Interviewer: The target is the TnpV protein from Micrococcaceae.

Target sequence: MNTYGKFAQEAWKTTAPAEYALIPDPVQWFEALGEEAAQRVGELMMELAGPDPAGEAYLEKVGRLNASKMQAEEIVRAEMLTPDPSVQQEPEEDEEESGVTQMLRVVEQINREDRAYWDEVARQEAEQD

Starting nanobody: EVQLVESGGGLVQAGGSLRLSCAASGSISSATAVGWYRQAPGKQRVVVASIFQRGTTYYSNSVKGRFTISRDNAKNTVYLQMNSLKPEDTAVYYCWLMAPGPRFYWGQGTQVTVSS

The two are predicted to dock like this:
């Protein structure tokens, strides 16, 4: 299992245990997710890097490609590998809408506001993006 | 929001085949994964098969070699071809979709009953 699959498996165990429990052979499932993530990182890296600038030196190119890979990994971790604690669907009006569901909506709003405030200062927000 | 509607369930004798379909109200081409889970009477729900955005598949050990998942992105439809059915495959089968985020959606289910 690659590093993306390992990351996702741990994140799901912690953050989305109900969804994790549905998977009878989680190692195989997260191996597949990890391979999907690796292919996505490669695609995003190439897209973010773009064509080589004219006159680019070797070390400048290495730095640019490394930065593009790091950025692609952040996007993929957020989009594919990190469960959002606010996974609540829009509930049907007469479904079991509990105080828990309402509280999760409030927590998500607070986290969105906190994230906007801390974007410049800290990247250590513990919340899903 | 994605709505999922399953069809194709029914009664079949052991050794027979069924093909389940799942129609999605939104595009499945952008989904990280789509798939099927099942719940037999008195059992936990379990994922049976998944197909990821770029075509990688997952099958639980209990169905590997007998079931085939596929999708048609143009029709926003996911399929589960079930061959060599056994009484142990009797369950309600649910389509599910994992959107970026990730966010999960599932349908209302279709009954599959395999008689011995």
């Amino acid at each position: 299992m690659n590093t993306y699959g390992k990351f996702a498996q741990e994140a799901w165990k912690t953050t989305a245990p109900a969804e994790y429990a549905l998977i009878p052979d989680p190692v195989q499932w997260f191996e597949a997710l990890g391979e999907e993530a690796a292919q996505r990182v490669g695609e995003l890296m190439m897209e973010l890097a773009g064509p080589d600038p004219a006159g680019e030196a070797y070390l400048e190119k290495v730095g640019r490609l490394n930065a593009s890979k790091m950025q692609a990994e952040e996007i993929v971790r957020a989009e594919m590998l990190t469960p959002d604690p606010s996974v609540q669907q829009e509930p049907e009006e007469d479904e079991e809408e509990s105080g828990v569901t309402q509280m999760l909506r409030v927590v998500e709003q607070i986290n969105r506001e906190d994230r906007a405030y801390w974007d410049e200062v800290a990247r250590q927000e513990a919340e899903q993006d | 929001e994605v709505q999922l509607v399953e069809s194709g369930g029914g009664l079949v004798q052991a050794g027979g085949s069924l093909r389940l379909s799942c129609a999605a109200s939104g595009s499945i081409s952008s989904a990280t994964a789509v798939g099927w889970y099942r719940q037999a009477p008195g059992k936990q729900r379990v994922v049976v098969a998944s197909i990821f955005q770029r075509g990688t598949t997952y099958y639980s050990n209990s169905v590997k070699g007998r079931f085939t998942i596929s999708r048609d992105n143009a029709k926003n439809t996911v399929y589960l071809q079930m061959n060599s059915l056994k009484p142990e495959d009797t369950a309600v089968y649910y389509c599910w979709l994992m959107a970026p985020g990730p966010r999960f959606y599932w349908g209302q289910g279709t009954q599959v009953t395999v008689s011995s």

Every structure and every effect on binding here is a computational prediction, not a measurement.

What happens with the nanobody swaps Gly55Pro in CDR2 and Pro100Val in CDR3?

Designer: They give a large predicted loss, so the starting design remains our baseline. Gly55 has no stable contact beforehand, and Pro100 only grazes target Glu79. The variant cannot be placed reliably on the target, so contacts don't explain the loss. Exchanging flexible and rigid residues may disturb either loop.

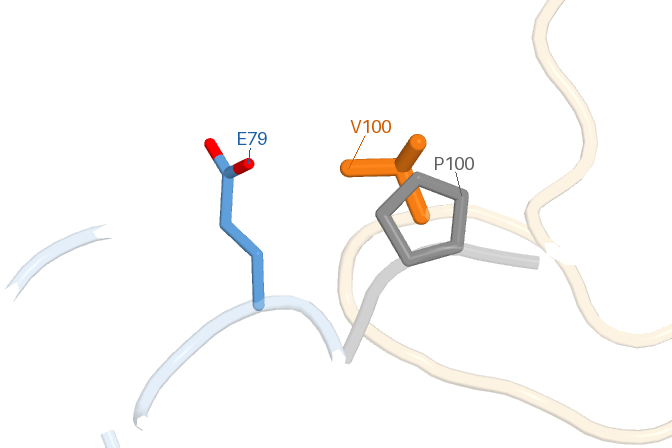
Pro100Val overlaid on the earlier pose, with the old side chain in gray, the new one in orange and target Glu79 in blue. Only one of the repeated predictions is pictured each time, with dashes for its possible hydrogen bonds; the text follows the consensus of the predictions, so the two can differ.

Interviewer: What about Arg54Tyr in CDR2 with Pro102Leu in CDR3?

Designer: That step is predicted to be beneficial, and both swaps enter the baseline. Arg54 forms salt bridges with target Glu36 and Glu43, but sits near the target's positive Arg40. Tyrosine removes that repulsion, lies along Glu36, Gln39, Arg40 and Glu43 on the target helix, and hydrogen bonds to Glu43.

Where Pro102 meets only target Pro83, leucine also reaches Trp12, Met80, Leu81 and Thr82, a mostly hydrophobic patch. The pose shifts, and binder Thr56 gains hydrogen bonds to target Glu36. Either swap could be responsible for the gain.

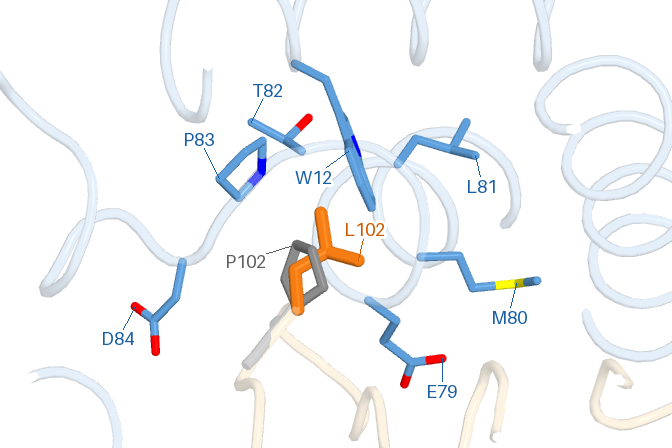
Pro102Leu near target Trp12 and Glu79 through Asp84, with the old binder overlaid on the new pose.

Interviewer: How does Tyr54Ser fare?

Designer: It is predicted to be strongly deleterious. Serine hydrogen bonds to target Glu36 but no longer reaches Gln39, Arg40 or Glu43. The binder moves, and its Thr56 loses hold of Glu36 as well. This suggests that position 54 needs enough bulk to span the helix surface, which a hydroxyl alone cannot supply.

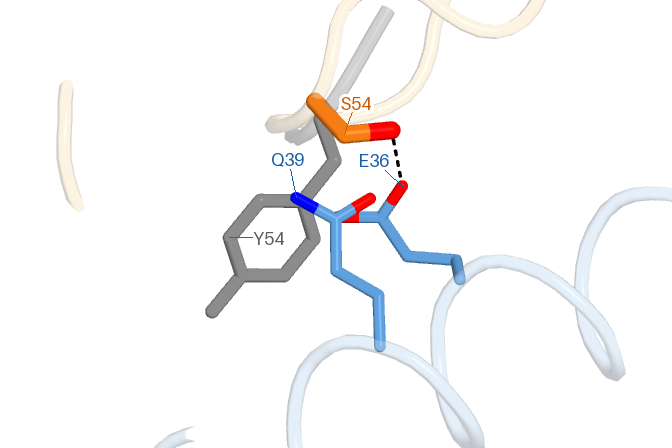
Tyr54Ser beside target Glu36 and Gln39, with the old binder overlaid on the new pose.

Interviewer: And Phe52Tyr in CDR2 with Trp96Phe in CDR3?

Designer: The prediction is a large loss. Phe52 rests against target Trp29, Ala32, Leu33 and Glu36. Tyrosine trades the Trp29 packing for a hydrogen bond to that residue's backbone, while Phe96 meets Trp29 more fully than Trp96 does. In the shifted pose, binder Ser50 loses its bond to Trp29, and Leu102 leaves target Met80 and Leu81. The added hydroxyl may fit poorly, but its effect isn't isolated.

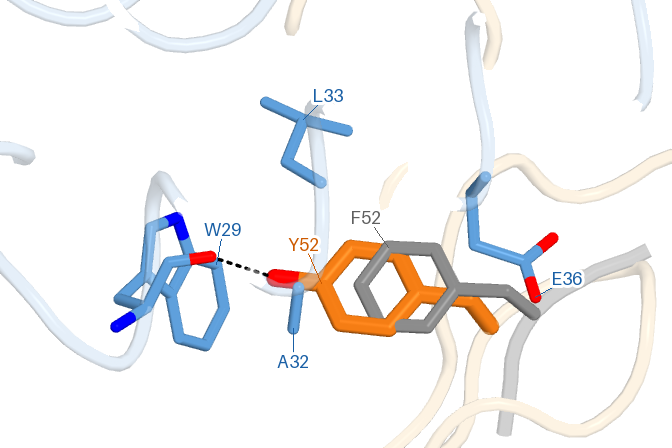
Phe52Tyr among target Trp29, Ala32, Leu33 and Glu36.

Interviewer: What do Thr32Lys in CDR1 and Phe52Arg do?

Designer: Together they are predicted to be highly deleterious. In the baseline, Thr32 touches target Met80 and Phe52 covers a largely nonpolar stretch of helix. No dependable arrangement emerges for the variant, so I can only infer that burying charges at these sites is costly.

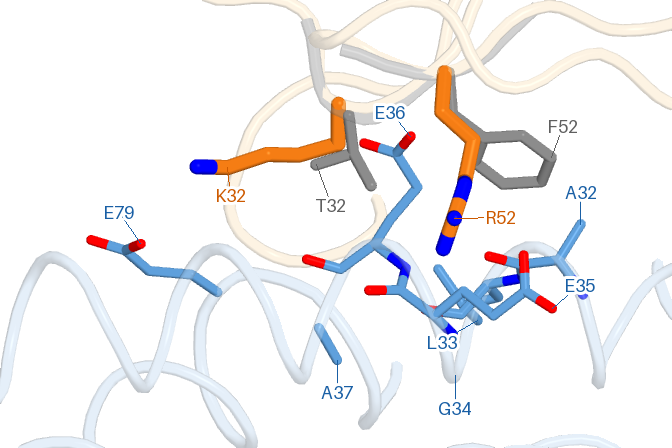
Phe52Arg and Thr32Lys overlaid on the earlier pose, with target Ala32 through Ala37 and Glu79.

Interviewer: Suppose the step is Phe52Leu with Met98Trp in CDR3?

Designer: A large predicted loss follows. Leucine keeps target Ala32, Leu33 and Glu36 but misses Trp29, while Trp98 meets the same target Trp12 and Trp29 as methionine does. The binder shifts and its Arg103 picks up target Val87, but Thr32 and Leu102 leave target Met80, and Asn61 loses its bond to target Asp25. The missing ring at 52 or the extra bulk at 98 could be the cause.

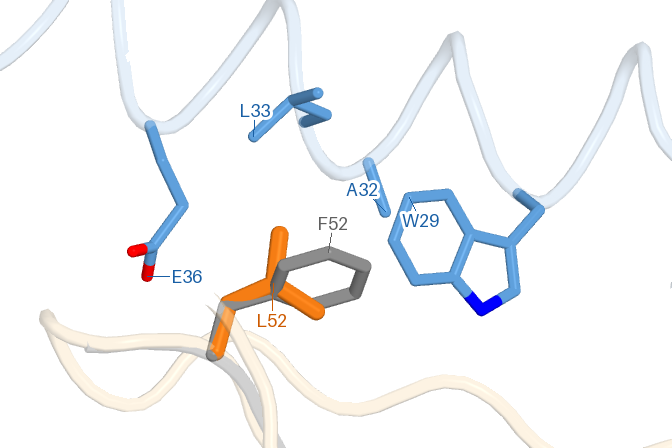
Phe52Leu with target Trp29, Ala32, Leu33 and Glu36, the old binder overlaid on the new pose.

Interviewer: What about Tyr54Ser paired with Gly101Leu in CDR3?

Designer: This pair is predicted to be strongly deleterious. Leu101 keeps glycine's backbone bond to target Glu79, adds one to Asp84 and leans against both. But Ser54 again gives up most of tyrosine's helix contacts, and binder Thr56 loses its bonds to target Glu36. The new CDR3 contacts apparently cannot compensate.

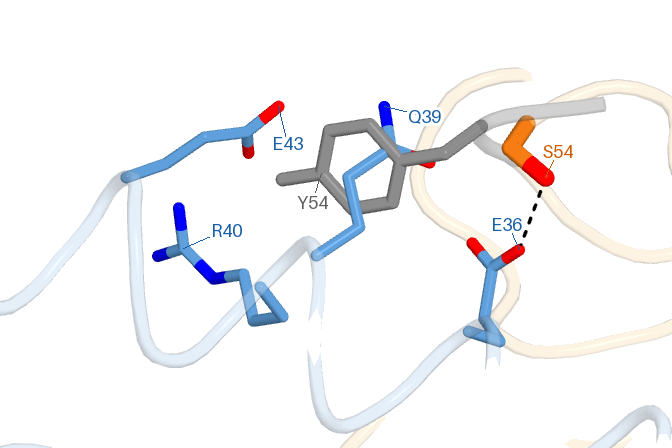
Tyr54Ser facing target Glu36, Gln39, Arg40 and Glu43.

Interviewer: And Phe52Lys by itself?

Designer: That alone brings a large predicted loss, with no trustworthy placement of the binder. A flexible, charged lysine is probably a poor substitute for a flat, nonpolar ring against target Trp29, Ala32 and Leu33.

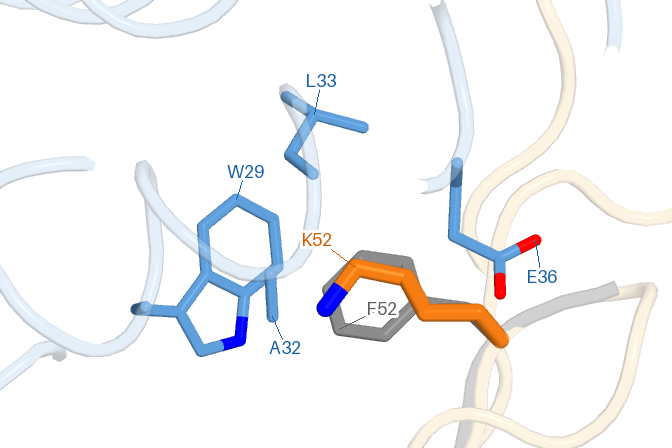
Phe52Lys overlaid on the earlier pose, beside target Trp29, Ala32, Leu33 and Glu36.

Interviewer: How do Phe52Trp and Tyr54Glu come out?

Designer: As a large predicted loss. The modelled complex is too uncertain to read new contacts from. Tryptophan may be too big for phenylalanine's place on the helix, and glutamate would bring negative charge near target Glu36 and Glu43, but this step cannot separate those ideas.

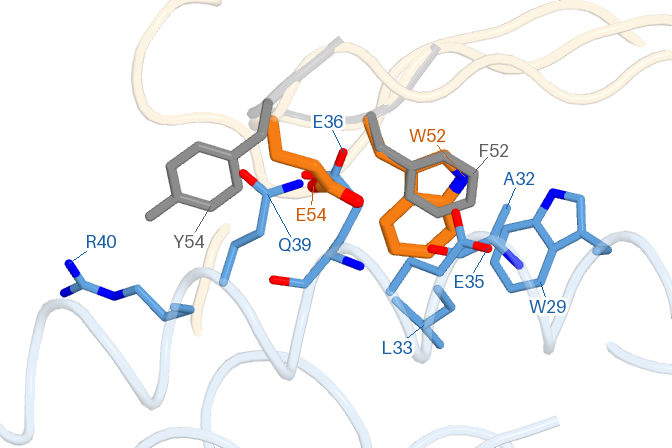
Phe52Trp and Tyr54Glu overlaid on the earlier pose, with target residues including Trp29, Leu33, Glu36 and Arg40.

Interviewer: What about Ser50Ile in CDR2 and Tyr105Leu in CDR3?

Designer: They are predicted to be very deleterious, and the binder's position becomes uncertain. Ser50 hydrogen bonds to target Trp29, which isoleucine's side chain cannot do. Tyr105 has no lasting target contact in the baseline, though it could matter to the loop's shape.

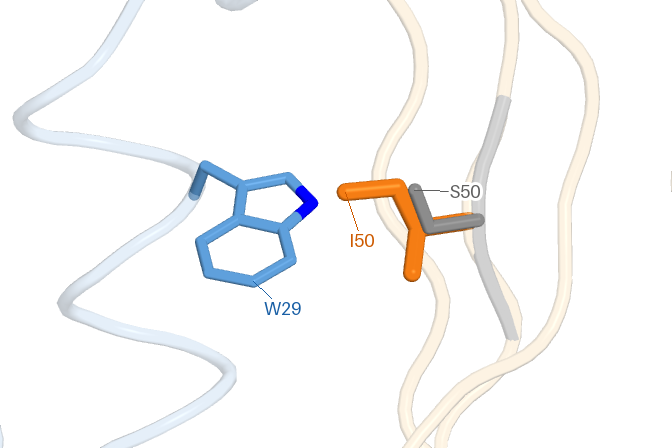
Ser50Ile overlaid on the earlier pose, next to target Trp29.

Interviewer: What does Thr56Glu do in CDR2?

Designer: It causes a large predicted loss. Threonine touches target Ala32 and hydrogen bonds to Glu36 through both backbone and side chain. Glutamate keeps only the backbone bond and lies against target Glu35 and Glu36, where another acid is probably unwelcome. The pose also moves, and binder Leu102 loses target Leu81.

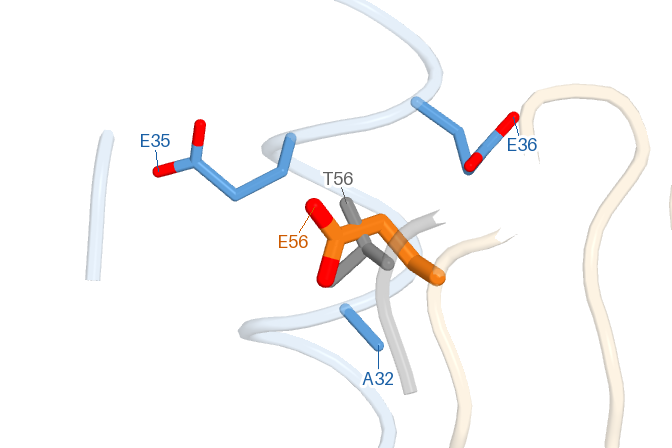
Thr56Glu near target Ala32, Glu35 and Glu36.

Interviewer: And Leu102Pro with Phe104Tyr, both in CDR3?

Designer: The pair is predicted to be neutral, so the baseline stands. Proline only skims the target, giving up leucine's hydrophobic contacts. Position 104 moves from target Trp12 and Glu19 to hydrogen bond with Asp84. Binder Met98 loses target Trp12 and Trp29, while framework Tyr37 and Gln44 gain target Leu22. Gains and losses may cancel in the shifted pose.

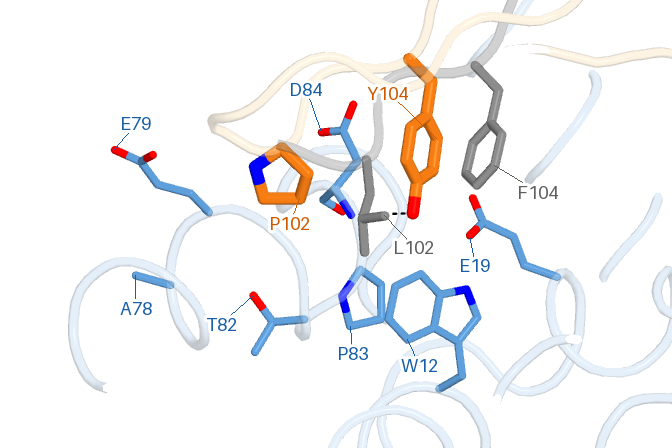
Leu102Pro and Phe104Tyr with target residues including Trp12, Glu19, Pro83 and Asp84.

Interviewer: How about Gln53His in CDR2?

Designer: Essentially no change is predicted, and the swap isn't kept. Both residues bond to target Glu36 through their backbone, which may explain the tolerance. Binder Leu102 loses target Leu81 at no apparent cost.

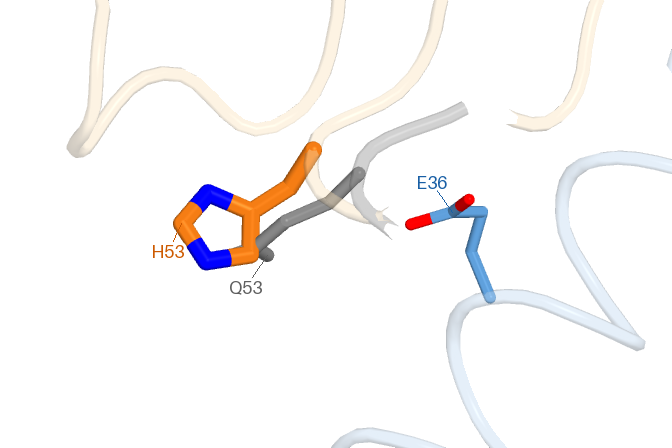
Gln53His beside target Glu36.

Interviewer: What happens with Thr32Ile and Gln53Arg?

Designer: There is a predicted gain, and both join the baseline. Isoleucine keeps the contact with target Met80 and offers it a more hydrophobic partner. Arg53 keeps the backbone bond to target Glu36 and, in a shifted pose, adds a salt bridge to Glu79, despite approaching the like-charged Arg40. Both changes make chemical sense, and neither can take sole credit.

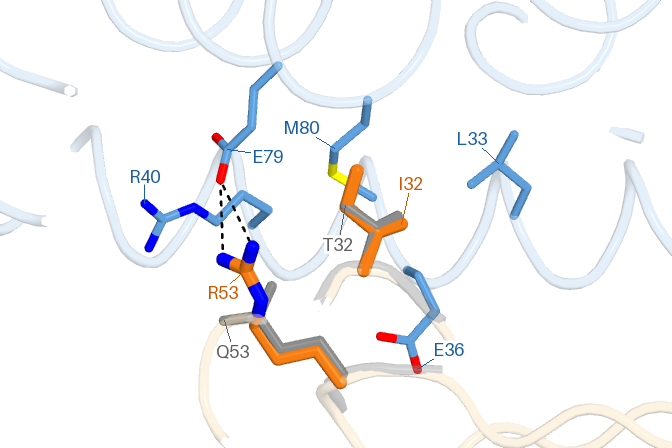
Gln53Arg and Thr32Ile with target Leu33, Glu36, Arg40, Glu79 and Met80, the old binder overlaid on the new pose.

Interviewer: And Ser50Phe with Gly55Val?

Designer: That combination is predicted to be strongly deleterious. Phe50 touches target Trp29 but gives up serine's hydrogen bond. Val55 keeps glycine's backbone bond to target Glu36 and adds contact with Glu36 and Gln39. Meanwhile, framework Val47 loses its backbone pairing with target Leu22 and meets Pro24. The added bulk may lever the binder out of position.

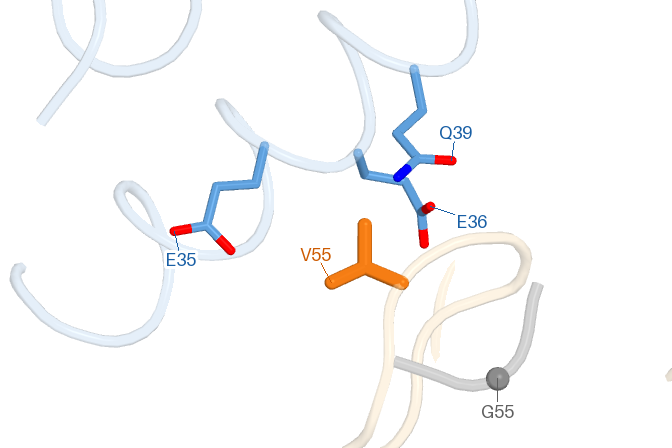
Gly55Val near target Glu35, Glu36 and Gln39, with the old binder overlaid on the new pose.

Interviewer: What about Phe104Gly?

Designer: It is predicted to be beneficial and becomes part of the baseline. The contacts don't explain why: phenylalanine lies against target Trp12 and Glu19, glycine makes no persistent contact, and binder Val47 loses its packing against target Leu22. The pose shifts, so perhaps a smaller, more flexible residue lets CDR3 settle better.

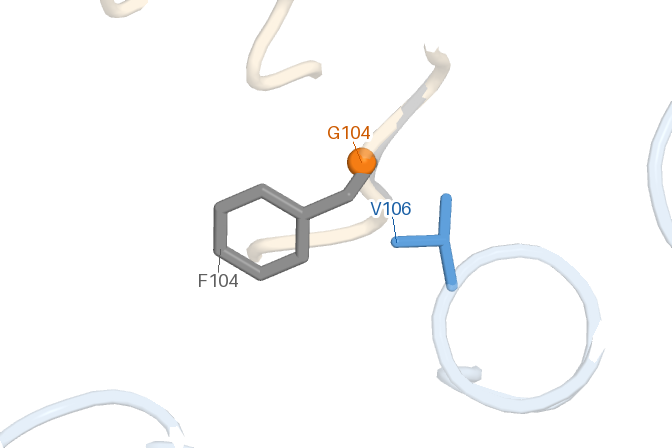
Phe104Gly with target Val106, the old binder overlaid on the new pose.

Interviewer: How do Tyr54Arg and Gly104Phe fare?

Designer: Restoring those starting residues gives a large predicted loss. Arg54 forms a salt bridge with target Glu43 but lacks tyrosine's packing against Arg40 and Glu43. Phe104 regains target Trp12 and Glu19, while binder Arg53 loses its backbone bond to target Glu36. Adjacent arginines near target Arg40 may be unfavorable, although undoing the glycine swap probably contributes too.

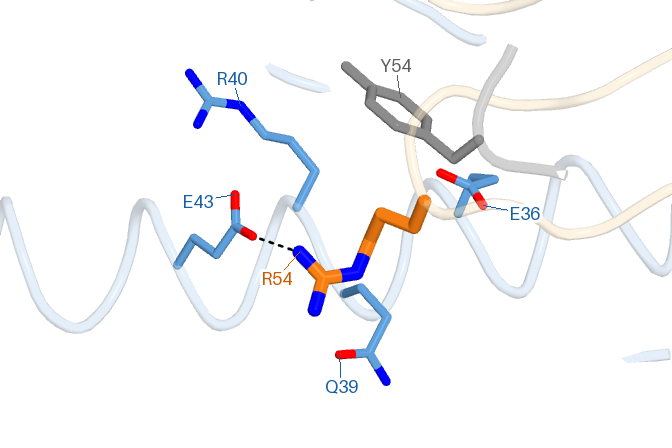
Tyr54Arg facing target Glu36, Gln39, Arg40 and Glu43.

Interviewer: And Ser30Phe in CDR1?

Designer: The predicted effect is neutral, so serine stays. Ser30 brushes target Trp118, whereas phenylalanine rests against target Arg115 in a shifted pose. That new contact seems to add little.

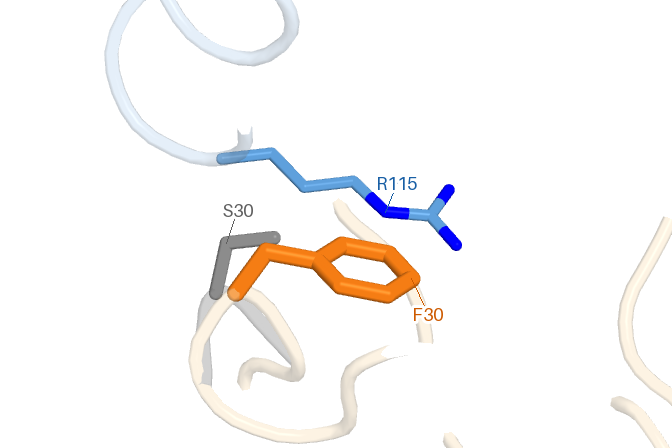
Ser30Phe beside target Arg115, with the old binder overlaid on the new pose.

Interviewer: Which design comes out best overall?

Designer: The one carrying Thr32Ile, Gln53Arg, Arg54Tyr, Pro102Leu and Phe104Gly, a large predicted gain over the start.

Its sequence is: EVQLVESGGGLVQAGGSLRLSCAASGSISSAIAVGWYRQAPGKQRVVVASIFRYGTTYYSNSVKGRFTISRDNAKNTVYLQMNSLKPEDTAVYYCWLMAPGLRGYWGQGTQVTVSS

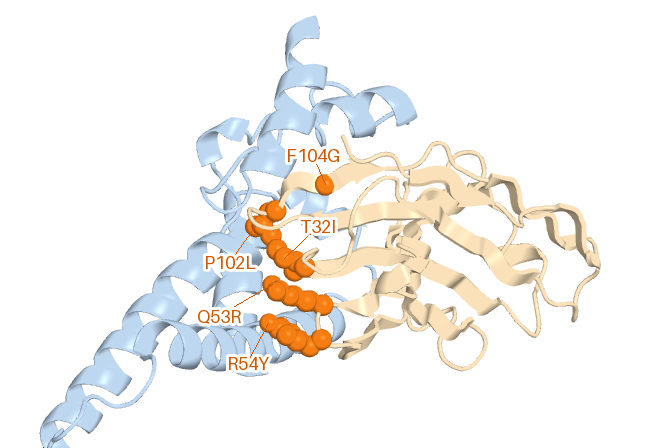
The final complex, with the target in pale blue, the binder in pale orange and side chains that differ from the start as orange spheres.

Interviewer: So what does this target want from a binder?

Designer: The predictions favor a CDR2 fitted closely to the target helix from Trp29 to Glu43. On the binder, that means phenylalanine at 52 for the nonpolar patch, tyrosine at 54 to span the helix, and small hydroxyl residues at 50 and 56 to bond with target Trp29 and Glu36. The backbone of binder residues 53 to 56, including Gly55, also holds that glutamate.

Around this core, they favor hydrophobic Ile32, Met98 and Leu102 facing the target's Met80, Trp12 and Trp29, along with Arg53 and a glycine at 104. The support for Ile32, Arg53 and Leu102 comes only from paired swaps, and Arg53's salt bridge is absent from the final model. Binder Val47 and Gly101 pair with the backbone of target Leu22 and Glu79 respectively, while binder Tyr58 and Asn61 bond to target Asp25.

The predictions disfavor lysine at 52, serine at 54 and glutamate at 56, each on its own. Every paired step that replaces Phe52 or enlarges Ser50 or Gly55 is also a large predicted loss. Added contacts are a poor guide when they come at the expense of the existing fit.